# Nanobody variants against FtsE

The target was the bacterial cell division ATP-binding protein FtsE.

Target sequence: MIRLADIHKVYPARRGSPAHPALKGISLEVGKGEIFGIIGRSGAGKSTLLRCINLLETPSSGTVTVDGTDVTALARRDLPLFRRRLGMVFQHFNLLSSRTVYDNVALPLELAGAGKAEIARAIDPLLPLVGLEDKRDRYPAELSGGQKQRVGIARALASSPSVVLCDEVTSALDPETTRQILALLRDINARLGLTMVVITHEMKVVKALCDRVAVMDQGAIVEEGPVSSLFAAPRHETTRSLLADEFIDLPIREAVHA

Starting nanobody, numbered sequentially along the chain: ELQLVESGGGLVQAGGSLTVSCAASGSFSDFRKMGWSRQAPGKERELVAEINFIGLIWYADTVKGRFTISRDNAKNTLYLQMNSLKPEDTAMYYCAAEPFGDFIGRGYDYWGQGTQVTVSG

A model of the two together, with the target as the first chain:
Amino acid sequence: MIRLADIHKVYPARRGSPAHPALKGISLEVGKGEIFGIIGRSGAGKSTLLRCINLLETPSSGTVTVDGTDVTALARRDLPLFRRRLGMVFQHFNLLSSRTVYDNVALPLELAGAGKAEIARAIDPLLPLVGLEDKRDRYPAELSGGQKQRVGIARALASSPSVVLCDEVTSALDPETTRQILALLRDINARLGLTMVVITHEMKVVKALCDRVAVMDQGAIVEEGPVSSLFAAPRHETTRSLLADEFIDLPIREAVHA
Amino acid sequence: ELQLVESGGGLVQAGGSLTVSCAASGSFSDFRKMGWSRQAPGKERELVAEINFIGLIWYADTVKGRFTISRDNAKNTLYLQMNSLKPEDTAMYYCAAEPFGDFIGRGYDYWGQGTQVTVSG
């Protein structure tokens, strides 16, 4: 589904700061229907990598392939069309406060030129999927953080994406709400076979949600593999440090590999 | 060129069941959505069921609970299982597909020739 080949990203010097090599030769593959985790501390390059995948940032070198298409070779006129095949879920929701739940979920379809009938048909099954059937006419100010995140998930699915990118989606949520959102994402993956890339700094999210994981440190992947292997036998000091900071004996996610 | 060929229509008694099929000459991975429309004599064409690329399904209120859309991606075949059929369900049933493209919601680009379903009684 997703292939990164030798991705580099260097930000030029500014404000008296030297040039910053945010990504230092990232190579990885995400399988179809897989939930792939990318974990690392703040500043490890996770957000830069995500922006290269969703085409908000151009890598300095290397290639990004999504669903067989080399997206780093796309003409500028084709970028917006391709972005519609990518769903984004954000830590802080990014909901429009002046719009209802329905209108927030509809926004990607409106931007793509969909008419009212098409939008209604797309959203009709989508709100029940995320448990918001009875909230369609509510505004973001009337929602809990968990409900806001469910709106963000529904919005990410609205354009029938090939892959969903989750950027710290539970970091602003309490523990019970976190469990509910992670369970929802697993259910969506299991029911729809949807490919997901999950950016997080929390090993508990990786353990609960992901099939495979890459550990990032200072712009590089330092360890990668099945979540069960990484938790059972971490090899890199960054991985061990992340595990030590959060927990000692947490359950490992049961992988579905077939 | 993409071709959609419906089959499985026929005559059925009210309260009965029937499944219609739509065989596509291309891969379903090329389509953002597929659906079933019907047209009864003297009436406008009505979309009754739709399934999108990620598998989310919509039904018209007139058929919800009685009709089931499904697909077999390996066989490139779309199905409509129709249960508890009523005389009002009598129509020509058309398979339709929308490819991925520049705009969404312009309507379906590809249509089959249709298969007749007649519900007596």

All structures and binding effects described here were predicted by computation, and none was measured.

## 1. Ile104Leu

Ile104Leu made no real difference to predicted binding. In CDR3, Ile104 had rested against target Leu109, Ala112, Ala114 and Glu118, with backbone hydrogen bonds to both alanines. Leucine kept the alanine packing and the bond to Ala112, which apparently sufficed. The starting design remained the parent.

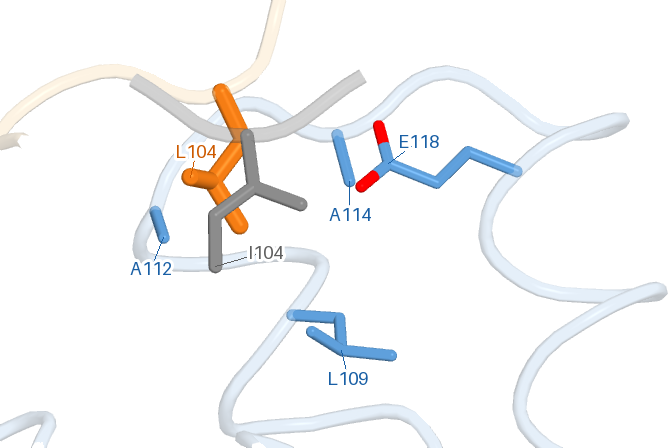
Ile104Leu, with the old side chain gray, the new one orange, and target Leu109, Ala112, Ala114 and Glu118 blue. Here and below, any dashes link polar atoms that lie close in one sampled model; some don't hold up in repeat predictions, and the text doesn't count them.

## 2. Arg32Ser and Ile104Gly

Computed against the parent, Arg32Ser with Ile104Gly was strongly negative for binding. The swaps removed the CDR1 arginine that paired with target Glu118 and the CDR3 side chain covering target Ala112 and Ala114. The mutant could not be placed reliably, and either loss may have contributed.

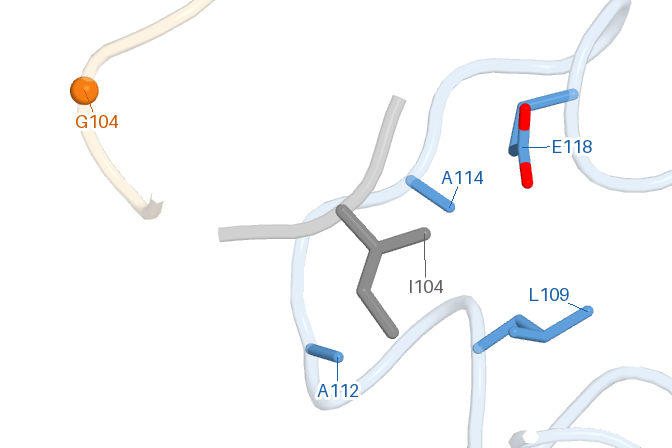
Ile104Gly laid onto the parent's pose, near target Ala112 and Ala114.

## 3. Trp58Tyr and Ile104Leu

In predicted binding, Trp58Tyr with Ile104Leu was a large step backward. No dependable pose emerged. Since Ile104Leu alone had been tolerated, suspicion fell on CDR2 position 58, where tyrosine's smaller ring may not have replaced tryptophan's packing against target Arg121 and Asp124.

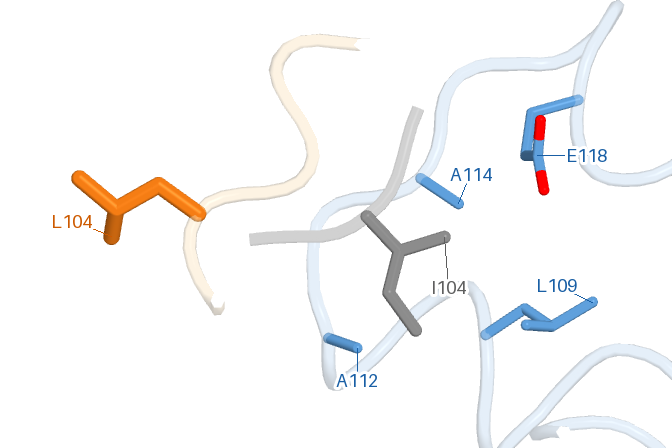
Ile104Leu laid onto the parent's pose, near target Leu109, Ala112 and Ala114.

## 4. Phe100Glu

When introduced into CDR3, Phe100Glu improved predicted binding. Phenylalanine had only grazed target Arg85 and Ser160, whereas glutamate formed a salt bridge with target Arg84. An acid probably suited this basic patch, even though binder Leu56 and Ile104 each lost some packing. This mutant became the parent.

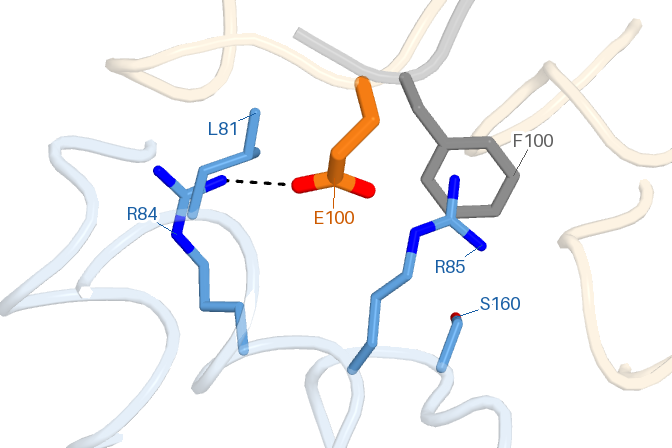
Phe100Glu with target Leu81, Arg84, Arg85 and Ser160.

## 5. Trp58Arg and Gly101His

Trp58Arg with Gly101His read as a large loss in predicted affinity, leaving no trustworthy pose. Arginine would have brought positive charge beside target Arg121. Histidine may have crowded CDR3 where the Gly101 backbone had hydrogen-bonded to target Arg84. The two effects could not be separated.

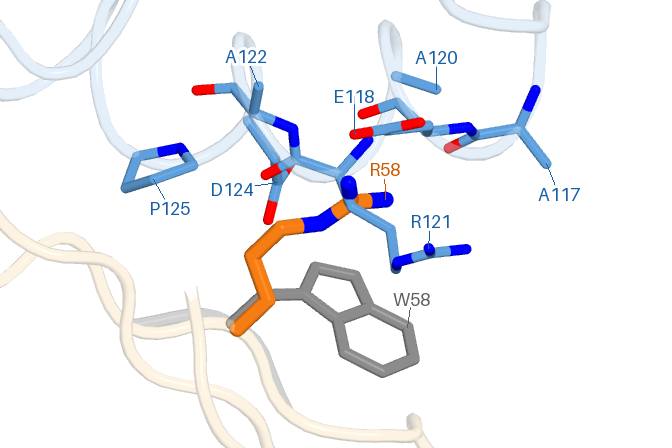
Trp58Arg laid onto the parent's pose, near target Arg121, Asp124 and Pro125.

## 6. Arg32Lys and Phe53Gly

The modelled affinity of the Arg32Lys and Phe53Gly mutant seemed about the same as the parent's. Lysine did not keep the salt bridge to target Glu118, and glycine in CDR2 gave up most packing along target Ser160 to Ser162. Neither contact appeared essential, although lysine did preserve the positive charge. The parent was retained.

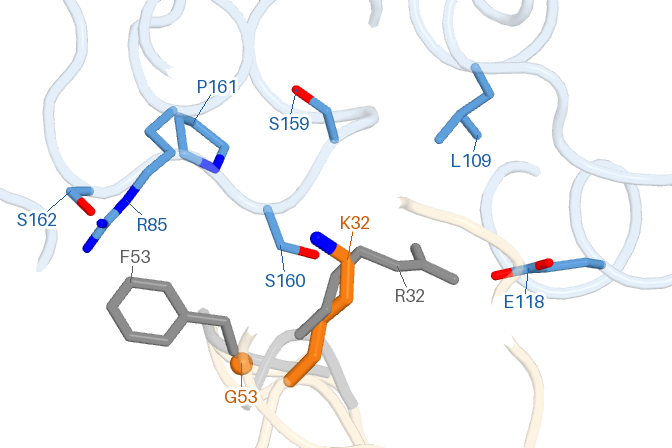
Arg32Lys and Phe53Gly with target Glu118, Ser160, Pro161 and Ser162.

## 7. Asp102Leu and Ile104Leu

Asp102Leu with Ile104Leu made predicted binding stronger. Both CDR3 positions kept their backbone hydrogen bonds, while Leu102 added packing against target Leu81 and Leu104 against target Arg84. More nonpolar contact may have helped, but neither swap was tested alone on this parent. Both were carried forward.

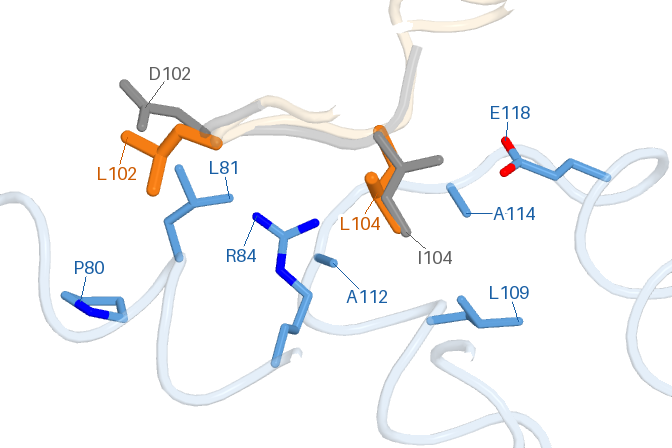
Asp102Leu and Ile104Leu with target Leu81, Arg84, Ala112 and Ala114.

## 8. Arg32Asp and Phe53Leu

Compared with the new parent, Arg32Asp with Phe53Leu was sharply negative for computed binding, and its placement was uncertain. Aspartate reversed the charge facing target Glu118. Repulsion seemed a likelier cause than altered packing against target Ser162, since binder position 53 had already tolerated glycine.

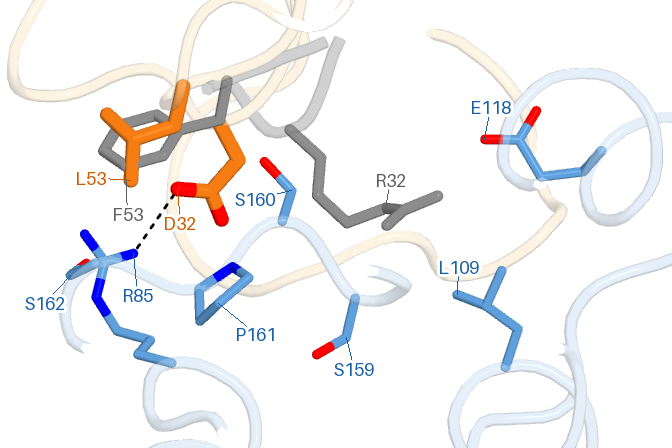
Arg32Asp and Phe53Leu with target Glu118, Ser160 and Ser162.

## 9. Glu50Lys and Glu100Trp

For predicted binding, Glu50Lys with Glu100Trp was a major setback. In the parent, Glu50 in CDR2 had paired with target Arg121, and Glu100 with target Arg84. Replacing these acids with a cation and a bulky ring plausibly spoiled both charge matches, though no reliable structure showed this.

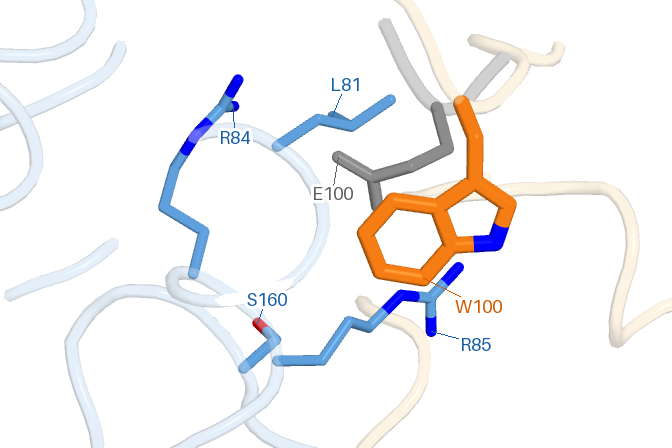
Glu100Trp laid onto the parent's pose, near target Leu81, Arg84 and Arg85.

## 10. Leu102Ile

Introduced alone, Leu102Ile had no clear effect on modelled binding. Isoleucine kept the backbone hydrogen bond to target Arg84 but lost the packing against target Leu81, while binder Ile54 reached target Leu192. The Leu81 contact therefore looked dispensable. The parent kept Leu102.

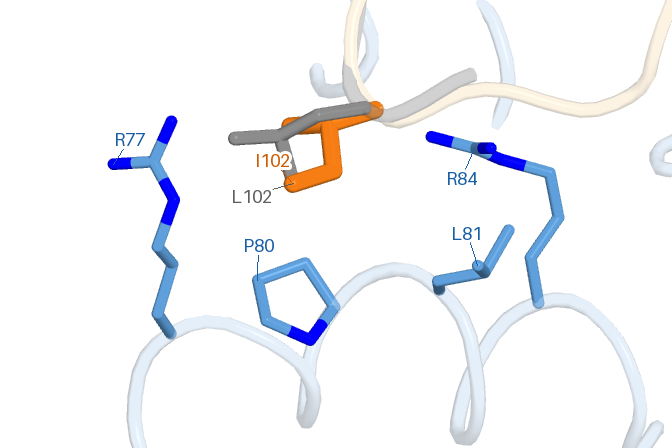
Leu102Ile with target Arg77, Pro80, Leu81 and Arg84.

## 11. Arg32Thr and Leu104Met

The prediction for Arg32Thr with Leu104Met was a large loss in affinity. Threonine gave up the salt bridge to target Glu118. Methionine still lay against target Arg84 but lost the contacts with target Ala112 and Ala114, including the backbone bond. Binder Glu100 also lost its salt bridge, suggesting that the disturbance spread beyond the swapped positions.

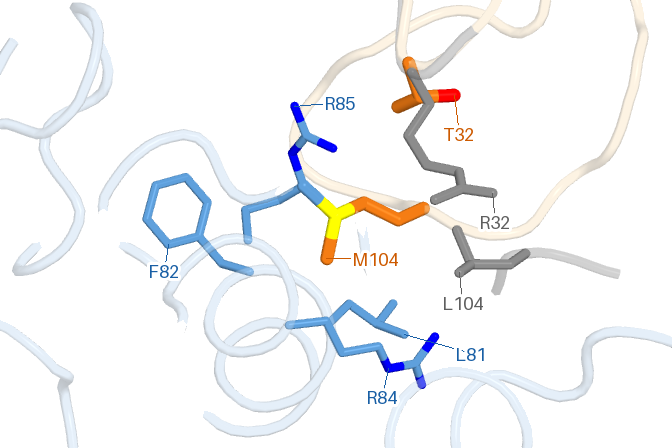
Leu104Met and Arg32Thr, with the parent laid onto the new pose, near target Leu81, Phe82, Arg84 and Arg85.

## 12. Trp58Tyr and Leu104Pro

With Trp58Tyr and Leu104Pro, expected affinity appeared far lower than the parent's, and no convincing pose was found. Proline lacks an amide hydrogen and restricts the backbone, so it may have disrupted the bond to target Ala112. Tyrosine at binder position 58 was already suspect, however, and could have explained the loss.

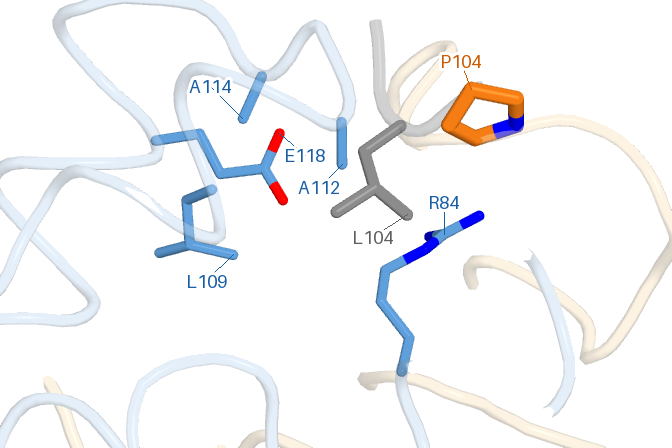
Leu104Pro laid onto the parent's pose, near target Arg84, Ala112 and Ala114.

## 13. Leu56Gln

Leu56Gln made predicted binding much weaker. This CDR2 leucine had nestled against Pro125, Leu126 and Leu192, a nonpolar patch on the target's helices. The mutant had no settled placement, probably because burying a polar amide there cost hydration without supplying hydrogen-bond partners.

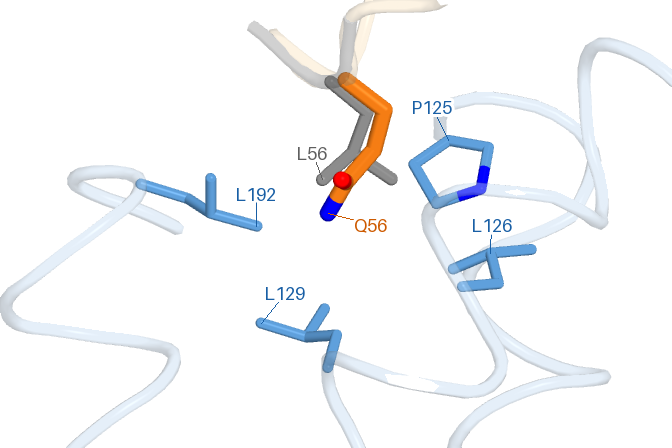
Leu56Gln laid onto the parent's pose, near target Pro125, Leu126, Leu129 and Leu192.

## 14. Trp58Thr

Computed against the parent, Trp58Thr was heavily negative for binding and gave no reliable pose. Threonine was probably too short to cover target Arg121 and Asp124 as the broad indole ring had. This single swap isolated a sensitivity that the double mutants had only suggested.

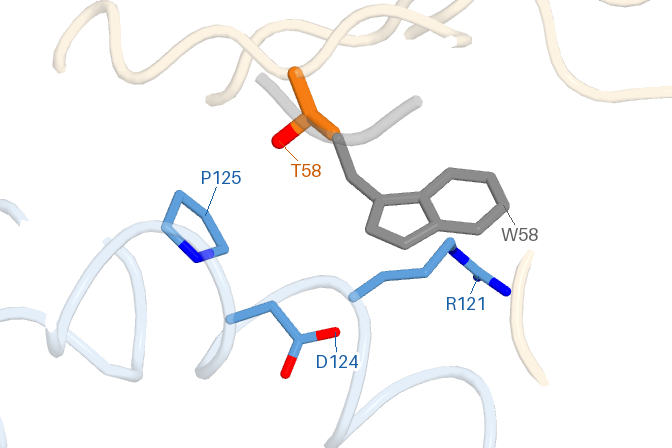
Trp58Thr with target Arg121, Asp124 and Pro125.

## 15. Phe53Gly and Ile57Thr

In modelled binding, Phe53Gly with Ile57Thr was neither a gain nor a loss. Glycine shed the packing against target Ser162, and either residue at CDR2 position 57 merely brushed target Pro125. New contacts from binder Leu56 to target Leu129 and from binder Gly105 to target Gly113 may have compensated. Neither swap was kept.

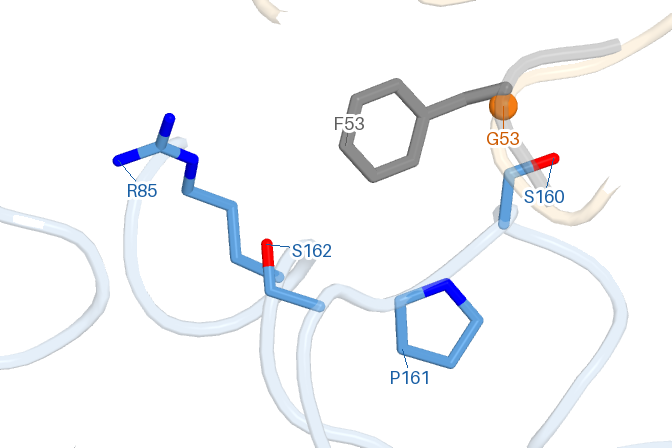
Phe53Gly with target Arg85, Ser160, Pro161 and Ser162.

## 16. Phe53Ala and Phe103Pro

Introduced together, Phe53Ala and Phe103Pro improved predicted binding, and both were kept. Alanine only skimmed target Ser160, and proline, like the phenylalanine before it, scarcely met the target. Binder Asn52 and Leu56 gained packing against target Ser160 and Leu129 respectively, while CDR3 lost packing against target Leu81 and a backbone bond to Arg84. These contacts did not clearly explain the gain, though proline may have stiffened the loop.

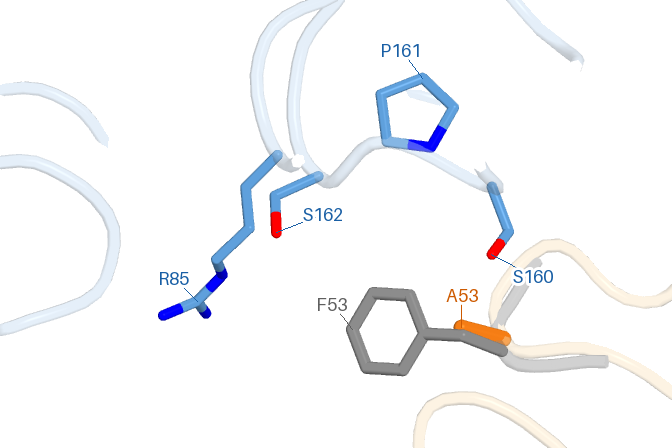
Phe53Ala with target Arg85, Ser160, Pro161 and Ser162.

## The best design and what the predictions favored

Mutant 16 ranked highest, with predicted binding far better than the start's. It carried Phe53Ala, Phe100Glu, Asp102Leu, Phe103Pro and Ile104Leu, and its interface was modelled with confidence.

Final sequence: ELQLVESGGGLVQAGGSLTVSCAASGSFSDFRKMGWSRQAPGKERELVAEINAIGLIWYADTVKGRFTISRDNAKNTLYLQMNSLKPEDTAMYYCAAEPEGLPLGRGYDYWGQGTQVTVSG

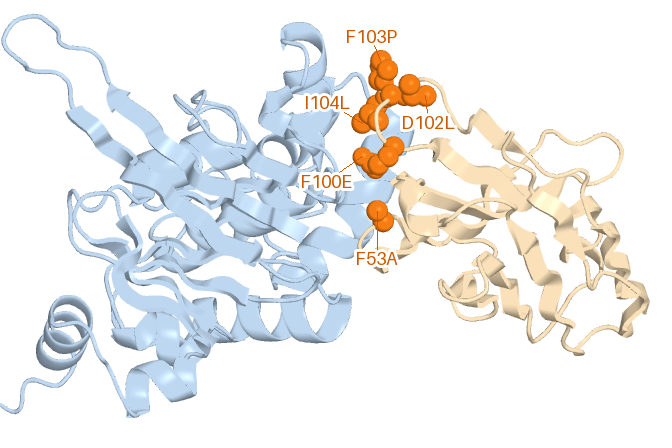
The final complex, with the target pale blue, the binder pale orange and side chains that differ from the start as orange spheres.

The predictions most clearly favored two CDR2 anchors: a nonpolar Leu56 against target Pro125, Leu126, Leu129 and Leu192, and a broad aromatic Trp58 over target Arg121 and Asp124. In CDR3, they favored leucine or isoleucine at 104, with its backbone bonded to target Ala112. Either side chain also served at 102, whose backbone bonded to target Arg84.

Complementary charge appeared useful too. Glu100 suited the region of target Arg84 and Arg85, although its salt bridge was not evident in the final model. A positive residue at 32 near target Glu118 and an acid at 50 facing target Arg121 were supported only by double mutants. Binder position 53 needed no large side chain, and alanine there was favored together with Pro103.

The changes to avoid, on these predictions, were a polar residue at 56, replacement of Trp58 and, less certainly, loss of the matching charges or glycine, proline or methionine at 104.